# Substitutions in an antibody Fv modeled against a Massilia XRE family regulator

## The target and its site

The target was an XRE family transcriptional regulator from Massilia, and the sequence used may represent one domain of the protein. The binder was an antibody Fv, made up of heavy and light variable domains.

Target sequence: MSTTTTDRKFVTIDVNNPAYNVGELLDTVMAKLAVKNDAALSRELGVSPTIVSNIRNVKVALSAAMMIRIHDVADMSITTIRSFLIAPPK

Starting Fv sequences: VH: EVQLVQSGAEVKKPGESLKISCKGSGYTFIIYYIGWVRQMPGKGLEWMGIIRVFDSETRYSPSFQGQVTISADKSITTAYLQWSSLKASDTAMYYCARTRYRQGIWYFVLWGQGTLVTVSS VL: DIVMTQTPLSSPVTLGQPASISCRSSQSVTDDDGDSYLSWLQQRPGQPPRLLIYEGSKRHSGVPDRFSGSGAGTDFTLKISRVEAEDVGVYYCMQTYTGPWTFGGGTKVEIK

The two are predicted to dock like this:
């Protein structure tokens, strides 16, 4: 049985890279949703305020699941979300 | 260095079109907003509008809605302010500013050098 | 629209002396959490505006500590503890509490 193997170029998200702008991403989502703070953002995303705070303070990395929540709630493409977190192409 | 560089001074006649530019460099252009501010000769500052660069969603002050067009070209890291038909009252200095939203507050931290537009017959 | 009224229109000061600039808004720019949506900008002659103070009282990075902001609600003050020659220019308050965002009319600080 033939299987299709998709070779994909993955840019690994490095939370220590200067291009990891997760705070700017969260603030942009807040602006799009017209919410003031991380507590209000957490309610829109359906997660605890602690999760949002830990992401903002880089205590945890932004997960794929959270990217999907942002995509769905704030109507942002995954490509756009990732562009806040990785260096722009050269 | 992180900077916004605006296009040069313009001298125009009423009724002519004009598009001035604001080029960002030294930072990731798409993660910020670009706002435009007018300063009429000898007068204070007026907020004109703001563009969200990554999707070009634009918000205008009611005083400027329909009077100007704000746009951006991500591929050359440039925002624009455009008139389809200039009036003498459009004579002013125009500033672009990199603007961010943080915890409910908008900050105008990085500013371009300004573009002087003179409209006279 | 929120009208921002600055006083005085002009503030001539002797070098090394303090200056005080008032900004009054037509309605509160401080929300229920006590956060003030008020910034102070400096425009030196021939230069673009420069952020000095945000959130009513917080000094932006690189701004000398002789600049301080205070106030809440509808009344805000920018103080320069000891005016230097480089402080000459026009100072603007700006609210971002509600759209359209508006500036005060400006206060010119000059050396007498």

Residues were numbered sequentially along each chain shown, not by an antibody convention. The site included a helical stretch from target E24 to K32, the adjoining loop bearing target V35 and K36, and a second region of helix and loop from target M76 to P88. In the starting design, the heavy chain supplied most of the interface, while the light chain approached target K36.

All structures were modeled, so every effect on binding described here is a prediction and not a measurement. Each design was made from the best design so far and compared with it.

## Heavy CDR3 along the target helix

The first design combined heavy R100Y and heavy Y101I. Heavy R100 had formed a salt bridge with target E24, while heavy Y101 had rested against target M30 and A31 and hydrogen-bonded to the backbone of target V35.

The predicted effect was strongly negative, and the starting design was retained. The variant could not be placed reliably on the target. Tyrosine lacks the charge needed for a salt bridge, and isoleucine has neither an aromatic ring nor a hydroxyl group. Either loss could have mattered, and the pair did not separate them.

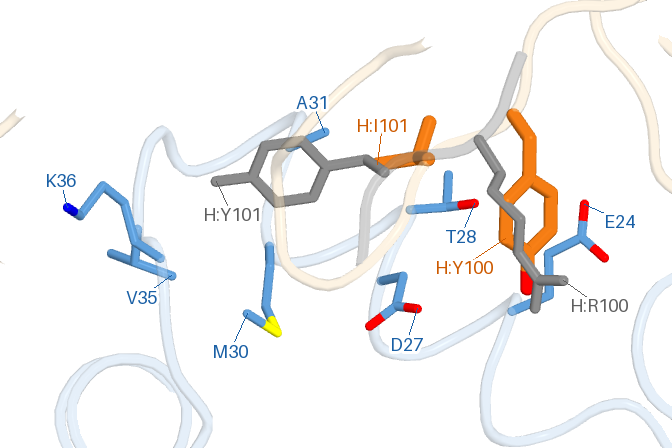
Heavy R100Y and Y101I are shown near target E24, M30, A31 and V35, with the old side chains in gray, the new ones in orange and target residues in blue. Dashes in these pictures mark polar contacts in a single prediction; a bond that most other predictions lack is treated as absent in the text.

## Light CDR1 beside target K36

Light Y37Q replaced a tyrosine that only grazed target K36. It was predicted to be highly damaging and was not kept. No dependable binding arrangement emerged, and the faint original contact did not explain so large an effect. The ring may have helped to support the neighboring antibody loops.

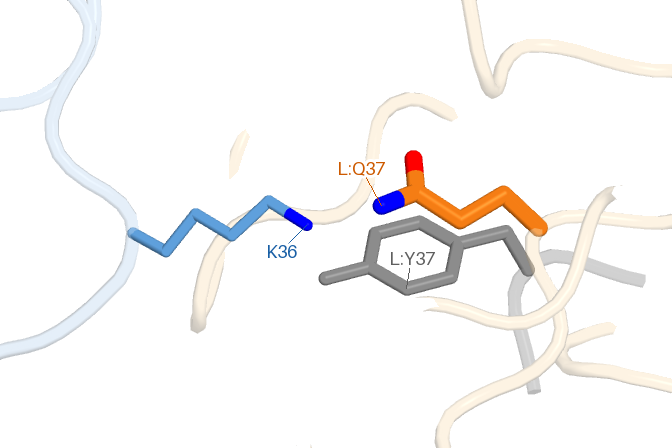
Light Y37Q is shown beside target K36.

The next design, light Y37R, put arginine in place of the same tyrosine at the edge of target K36. It came out far behind in the prediction, and light Y37 stayed. Its position on the target was again uncertain. Repulsion from the lysine was possible, but neutral glutamine had also fared poorly, so loss of the tyrosine was the simpler inference for both.

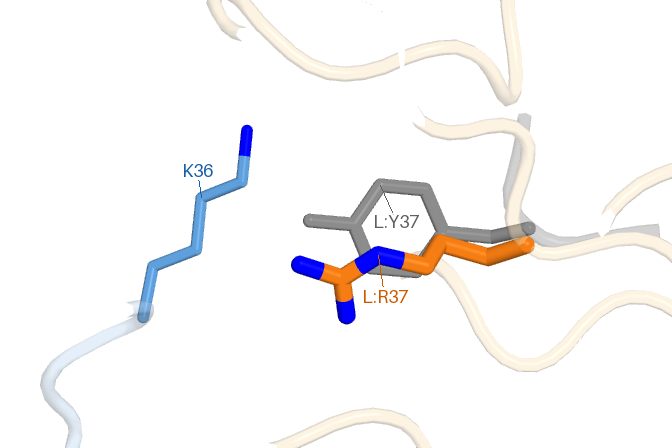
Light Y37R is shown near target K36, with the variant laid onto the earlier design's pose.

## Heavy CDR2 between the target helices

Heavy F54H changed a phenylalanine that lay against target T28, K32, M76 and T80. The calculation strongly disfavored it, and the phenylalanine was retained. The model gave no trustworthy placement for the variant. Histidine is smaller and more polar, and it probably made a poor partner for a surface formed by methionine, threonine methyl groups and the hydrocarbon stem of lysine.

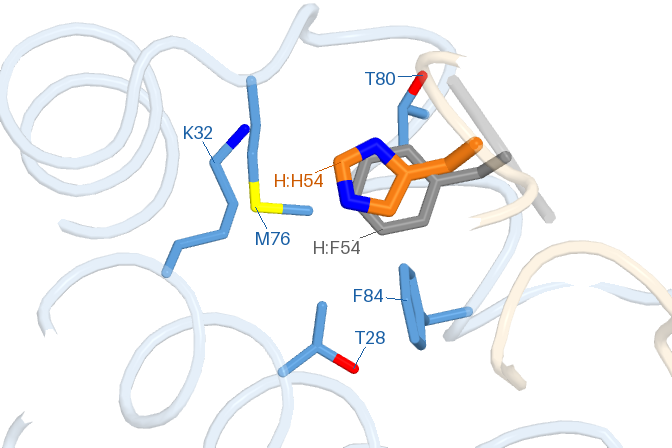
Heavy F54H is shown among target T28, K32, M76, T80 and F84.

## Heavy CDR1 and CDR3 at the rim of the site

Heavy T28N replaced a threonine that made only marginal contact with target S83 and P88. The predicted effect was large and positive, and this became the best design so far.

Heavy N28 hydrogen-bonded to the backbone of target S83 and settled against target P88. The asparagine amide extends farther from the main chain than the threonine hydroxyl does, which probably let it reach the target backbone and secure this edge of the interface.

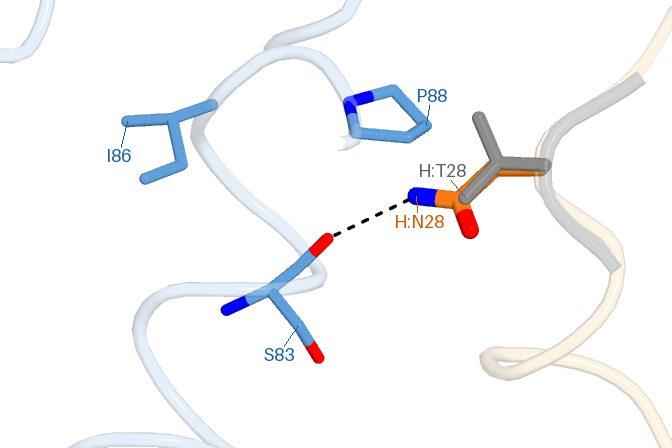
Heavy T28N is shown with target S83, I86 and P88.

Heavy Q103N and heavy V109E were then introduced together. Heavy Q103 had brushed target D27, M30 and K36, whereas heavy V109 had no persistent contact with the target. The pair was predicted to be advantageous, and both substitutions were carried forward with heavy N28.

Heavy N103 kept only a faint contact with target K36, and heavy E109 did not engage the target consistently. The contacts therefore did not explain the gain. An effect on loop shape or overall charge was possible, but neither substitution could be credited alone.

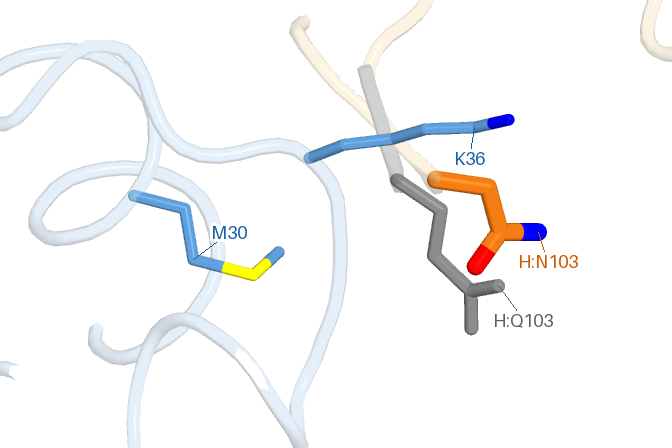
Heavy Q103N is shown near target M30 and K36.

Heavy I30E exchanged an isoleucine that leaned on target S83 for glutamate. The design came out ahead in the prediction and became the best design so far.

Heavy E30 only skimmed target S83, so the gain came with less direct contact. One plausible reading was that this rim position was exposed to water and suited a charged side chain better than a hydrophobic one.

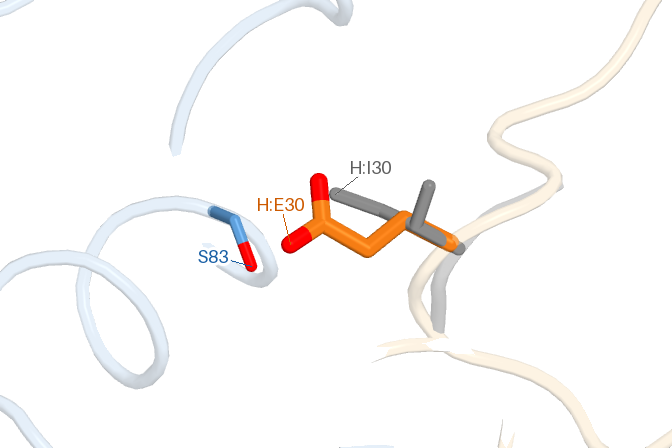
Heavy I30E is shown beside target S83.

## Heavy-chain side chains over the helical face

Heavy F54W enlarged the phenylalanine, which in the best design so far contacted target T28, M76, T80 and F84. The substitution was predicted to destabilize the complex severely and was set aside.

Heavy W54 still lay against target T28, M76 and T80, but it touched target K32 in place of F84. The larger ring may have been unable to sit as phenylalanine did. Together with the histidine result, this suggested a patch selective for both size and nonpolar character.

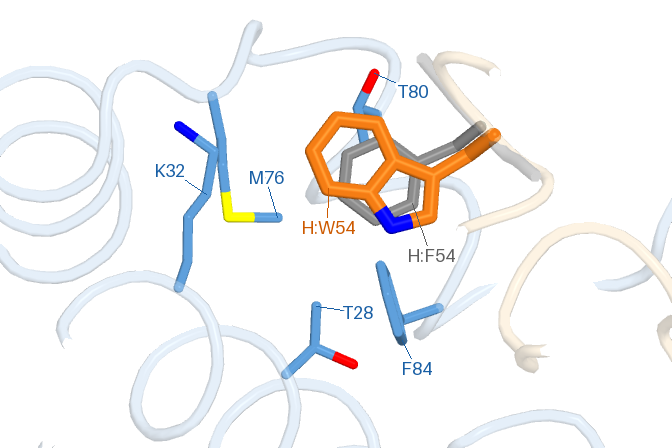
Heavy F54W is shown among target T28, K32, M76, T80 and F84.

Heavy Y33I replaced a tyrosine in glancing contact with target T28 and A31. It was heavily disfavored by the calculation, so the tyrosine remained. Heavy I33 made no lasting contact with the target. So small a loss of contact hardly accounted for the outcome, and the flat ring may also have braced nearby antibody residues in a way that branched isoleucine could not.

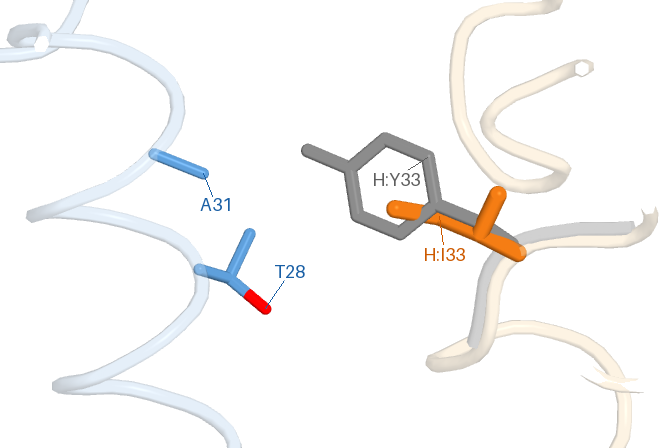
Heavy Y33I is shown with target T28 and A31.

Another design paired heavy Y32R with heavy Y33F. Heavy Y32 had rested on target E24, and heavy Y33 had just reached target T28 and A31. The predicted effect was negative, and neither substitution was adopted.

Heavy R32 stayed against target E24 and added a salt bridge to it, while heavy F33 kept the faint contacts of the tyrosine. The new charge pair was thus not enough to improve the design. The cost could have come from placing another arginine by target E24, which was already paired with heavy R100, or from removing the hydroxyl of heavy Y33.

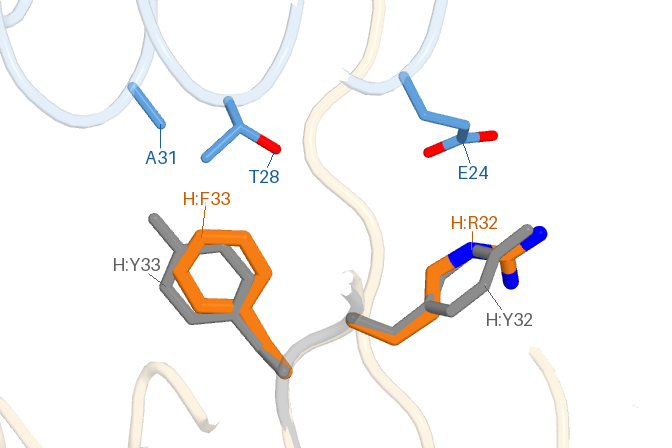
Heavy Y32R and Y33F are shown with target E24, T28 and A31.

Heavy F54W was next combined with heavy Y101R. The phenylalanine had contacted target T28, M76, T80 and F84, and the tyrosine had covered target M30 and A31 while hydrogen-bonding to the backbone of target V35. This design fell far behind in the prediction and was dropped.

No reliable model of its complex was obtained. Because heavy F54W alone had been strongly disfavored, the result said little about heavy Y101R, except that it did not rescue the tryptophan.

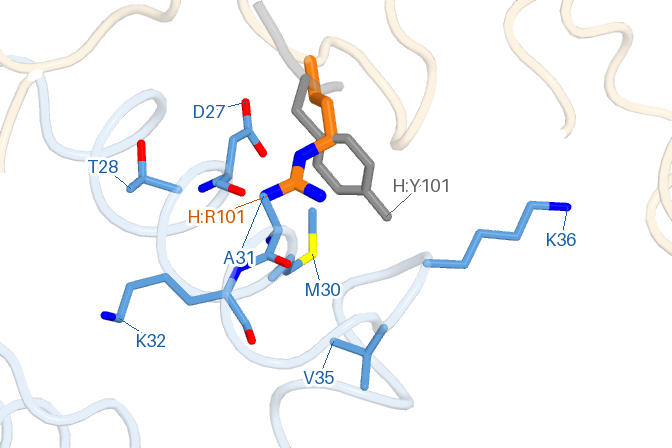
Heavy Y101R is shown near target M30, A31, V35 and K36, with the variant laid onto the earlier design's pose.

Heavy I31F altered an isoleucine nestled against target N21, E24 and F84. It was predicted to be very damaging, and the isoleucine was kept.

Heavy F31 retained those partners and added target S83. Elsewhere, heavy Y33 gained packing against target A31, as did heavy F54 against target K32. However, heavy N28 lost both its hydrogen bond to the backbone of target S83 and its contact with target P88, and heavy F54 parted from target F84. The bulkier ring apparently shifted the interface, trading valuable interactions for less useful ones.

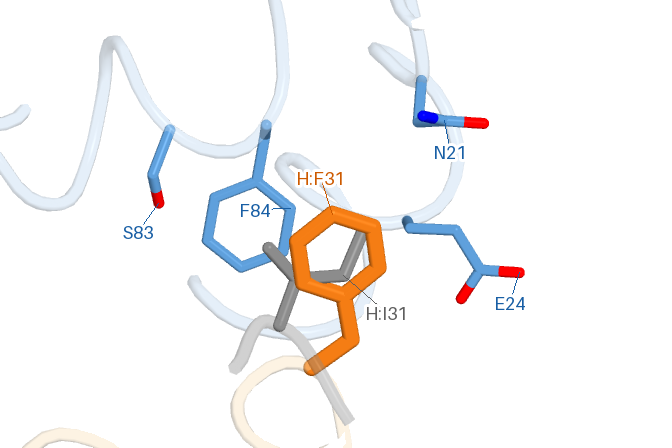
Heavy I31F is shown with target N21, E24, S83 and F84.

## The acidic cluster of light CDR1

Light D35K reversed the charge of an aspartate that lay against target K36 and formed a salt bridge with it. The substitution was predicted to be tolerated, with essentially no change, and it was not carried forward.

Light K35 hydrogen-bonded to the backbone of target K36, while light D31 and D33 also lost their salt bridges to that lysine. These charge pairs may have contributed little net stability, as is common for salt bridges exposed to water, or the new hydrogen bond may have offset their loss.

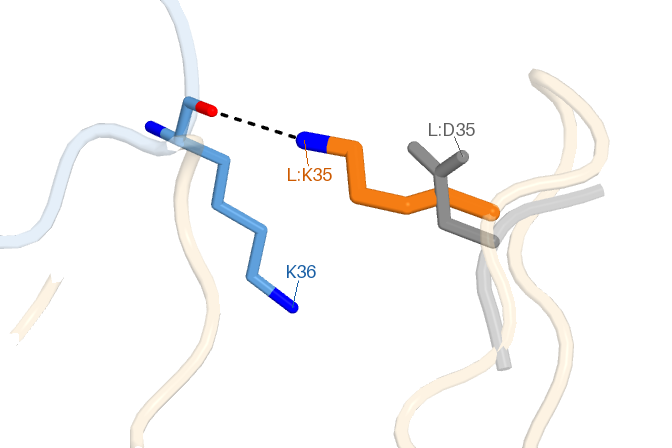
Light D35K is shown beside target K36.

## Heavy-chain loops around target D27, A31 and K32

Heavy W106M replaced a tryptophan that pressed against target A31. The predicted effect was large and negative, and the tryptophan stayed. The variant had no well-defined position on the target. Alanine is small enough to let a broad ring lie close to a helix, and slender, flexible methionine probably could not provide the same surface or the same support for the loop.

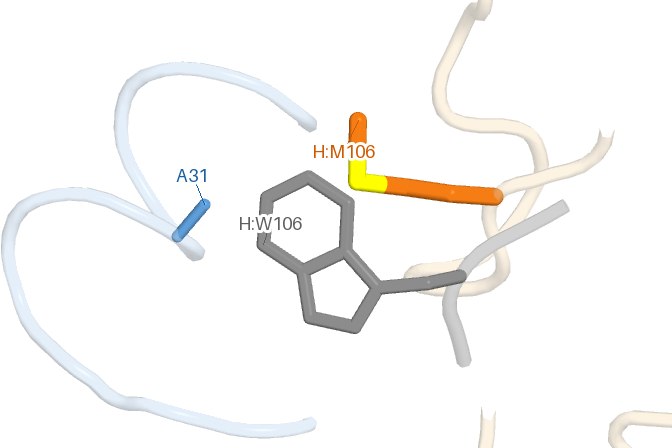
Heavy W106M is shown with target A31.

Heavy Y33W and heavy R102G were tested as a pair. In the best design so far, heavy Y33 grazed target T28 and A31, and heavy R102 made only slight contact with target D27. The pair was predicted to destabilize the complex greatly and was not retained.

The modeled placement was too uncertain to yield contacts. Tryptophan may have crowded its neighbors, or glycine may have loosened heavy CDR3 while removing a positive charge near target D27. Neither substitution was tested alone.

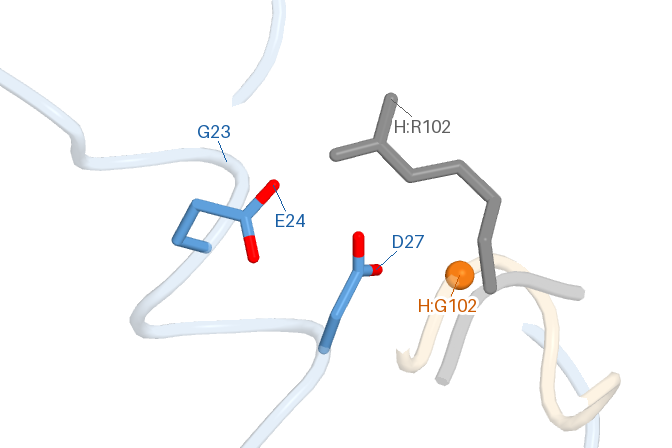
Heavy R102G is shown near target G23, E24 and D27, with the variant laid onto the earlier design's pose.

Heavy D55I replaced an aspartate that formed a salt bridge with target K32 in the best design so far. The calculation disfavored it by a wide margin, and the aspartate was retained. No convincing arrangement of the complex was found. Heavy R52 also lay close to target K32, so removing the acid may have both broken the salt bridge and left neighboring positive charges uncompensated.

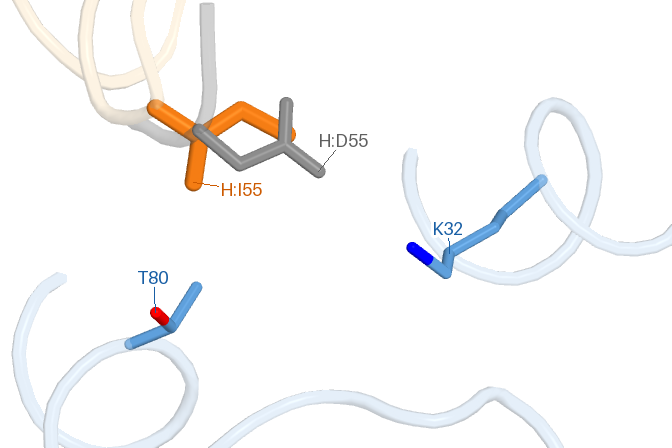
Heavy D55I is shown with target K32 and T80.

## The whole interface

The best design overall carried heavy T28N, I30E, Q103N and V109E, with the light chain unchanged. It came out far ahead of the starting design in the prediction, and its interface was modeled with confidence.

Final Fv sequences: VH: EVQLVQSGAEVKKPGESLKISCKGSGYNFEIYYIGWVRQMPGKGLEWMGIIRVFDSETRYSPSFQGQVTISADKSITTAYLQWSSLKASDTAMYYCARTRYRNGIWYFELWGQGTLVTVSS VL: DIVMTQTPLSSPVTLGQPASISCRSSQSVTDDDGDSYLSWLQQRPGQPPRLLIYEGSKRHSGVPDRFSGSGAGTDFTLKISRVEAEDVGVYYCMQTYTGPWTFGGGTKVEIK

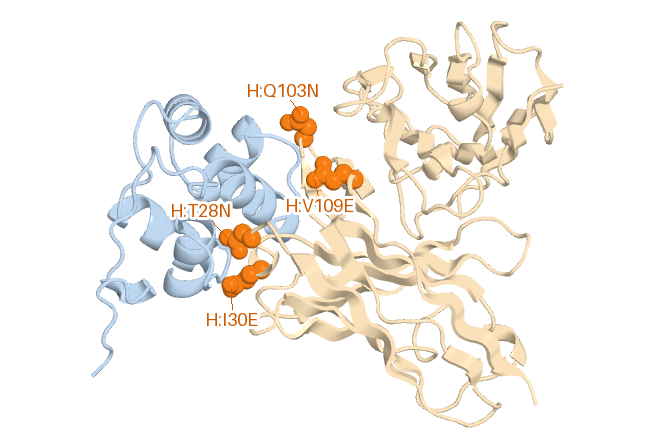
The whole final complex is shown with the target in pale blue, the binder in pale orange and the side chains that differ from the start as orange spheres.

The predictions favored a closely fitted nonpolar center: phenylalanine at heavy 54 against target T28, M76, T80 and F84, isoleucine at heavy 31 against target N21, E24 and F84, and tryptophan at heavy 106 over target A31. Around it, they favored asparagine at heavy 28 to reach the backbone of target S83, and an acid at heavy 55 to pair with target K32. They also supported keeping heavy R100, opposite target E24, and heavy Y101, by target M30, A31 and V35, although neither was changed alone. At the periphery, they preferred glutamate at heavy 30 and the combination of heavy N103 and E109, while the light-chain salt bridges to target K36 appeared replaceable.

The calculation argued against a larger or more polar ring at heavy 54, a bulky ring at heavy 31, a slimmer side chain at heavy 106 and a hydrophobic one at heavy 55. It also disfavored nonaromatic replacements for heavy Y33 and light Y37, despite their scant contact with the target. Overall, the predictions favored preserving the shape of the center and making polar substitutions at its edges.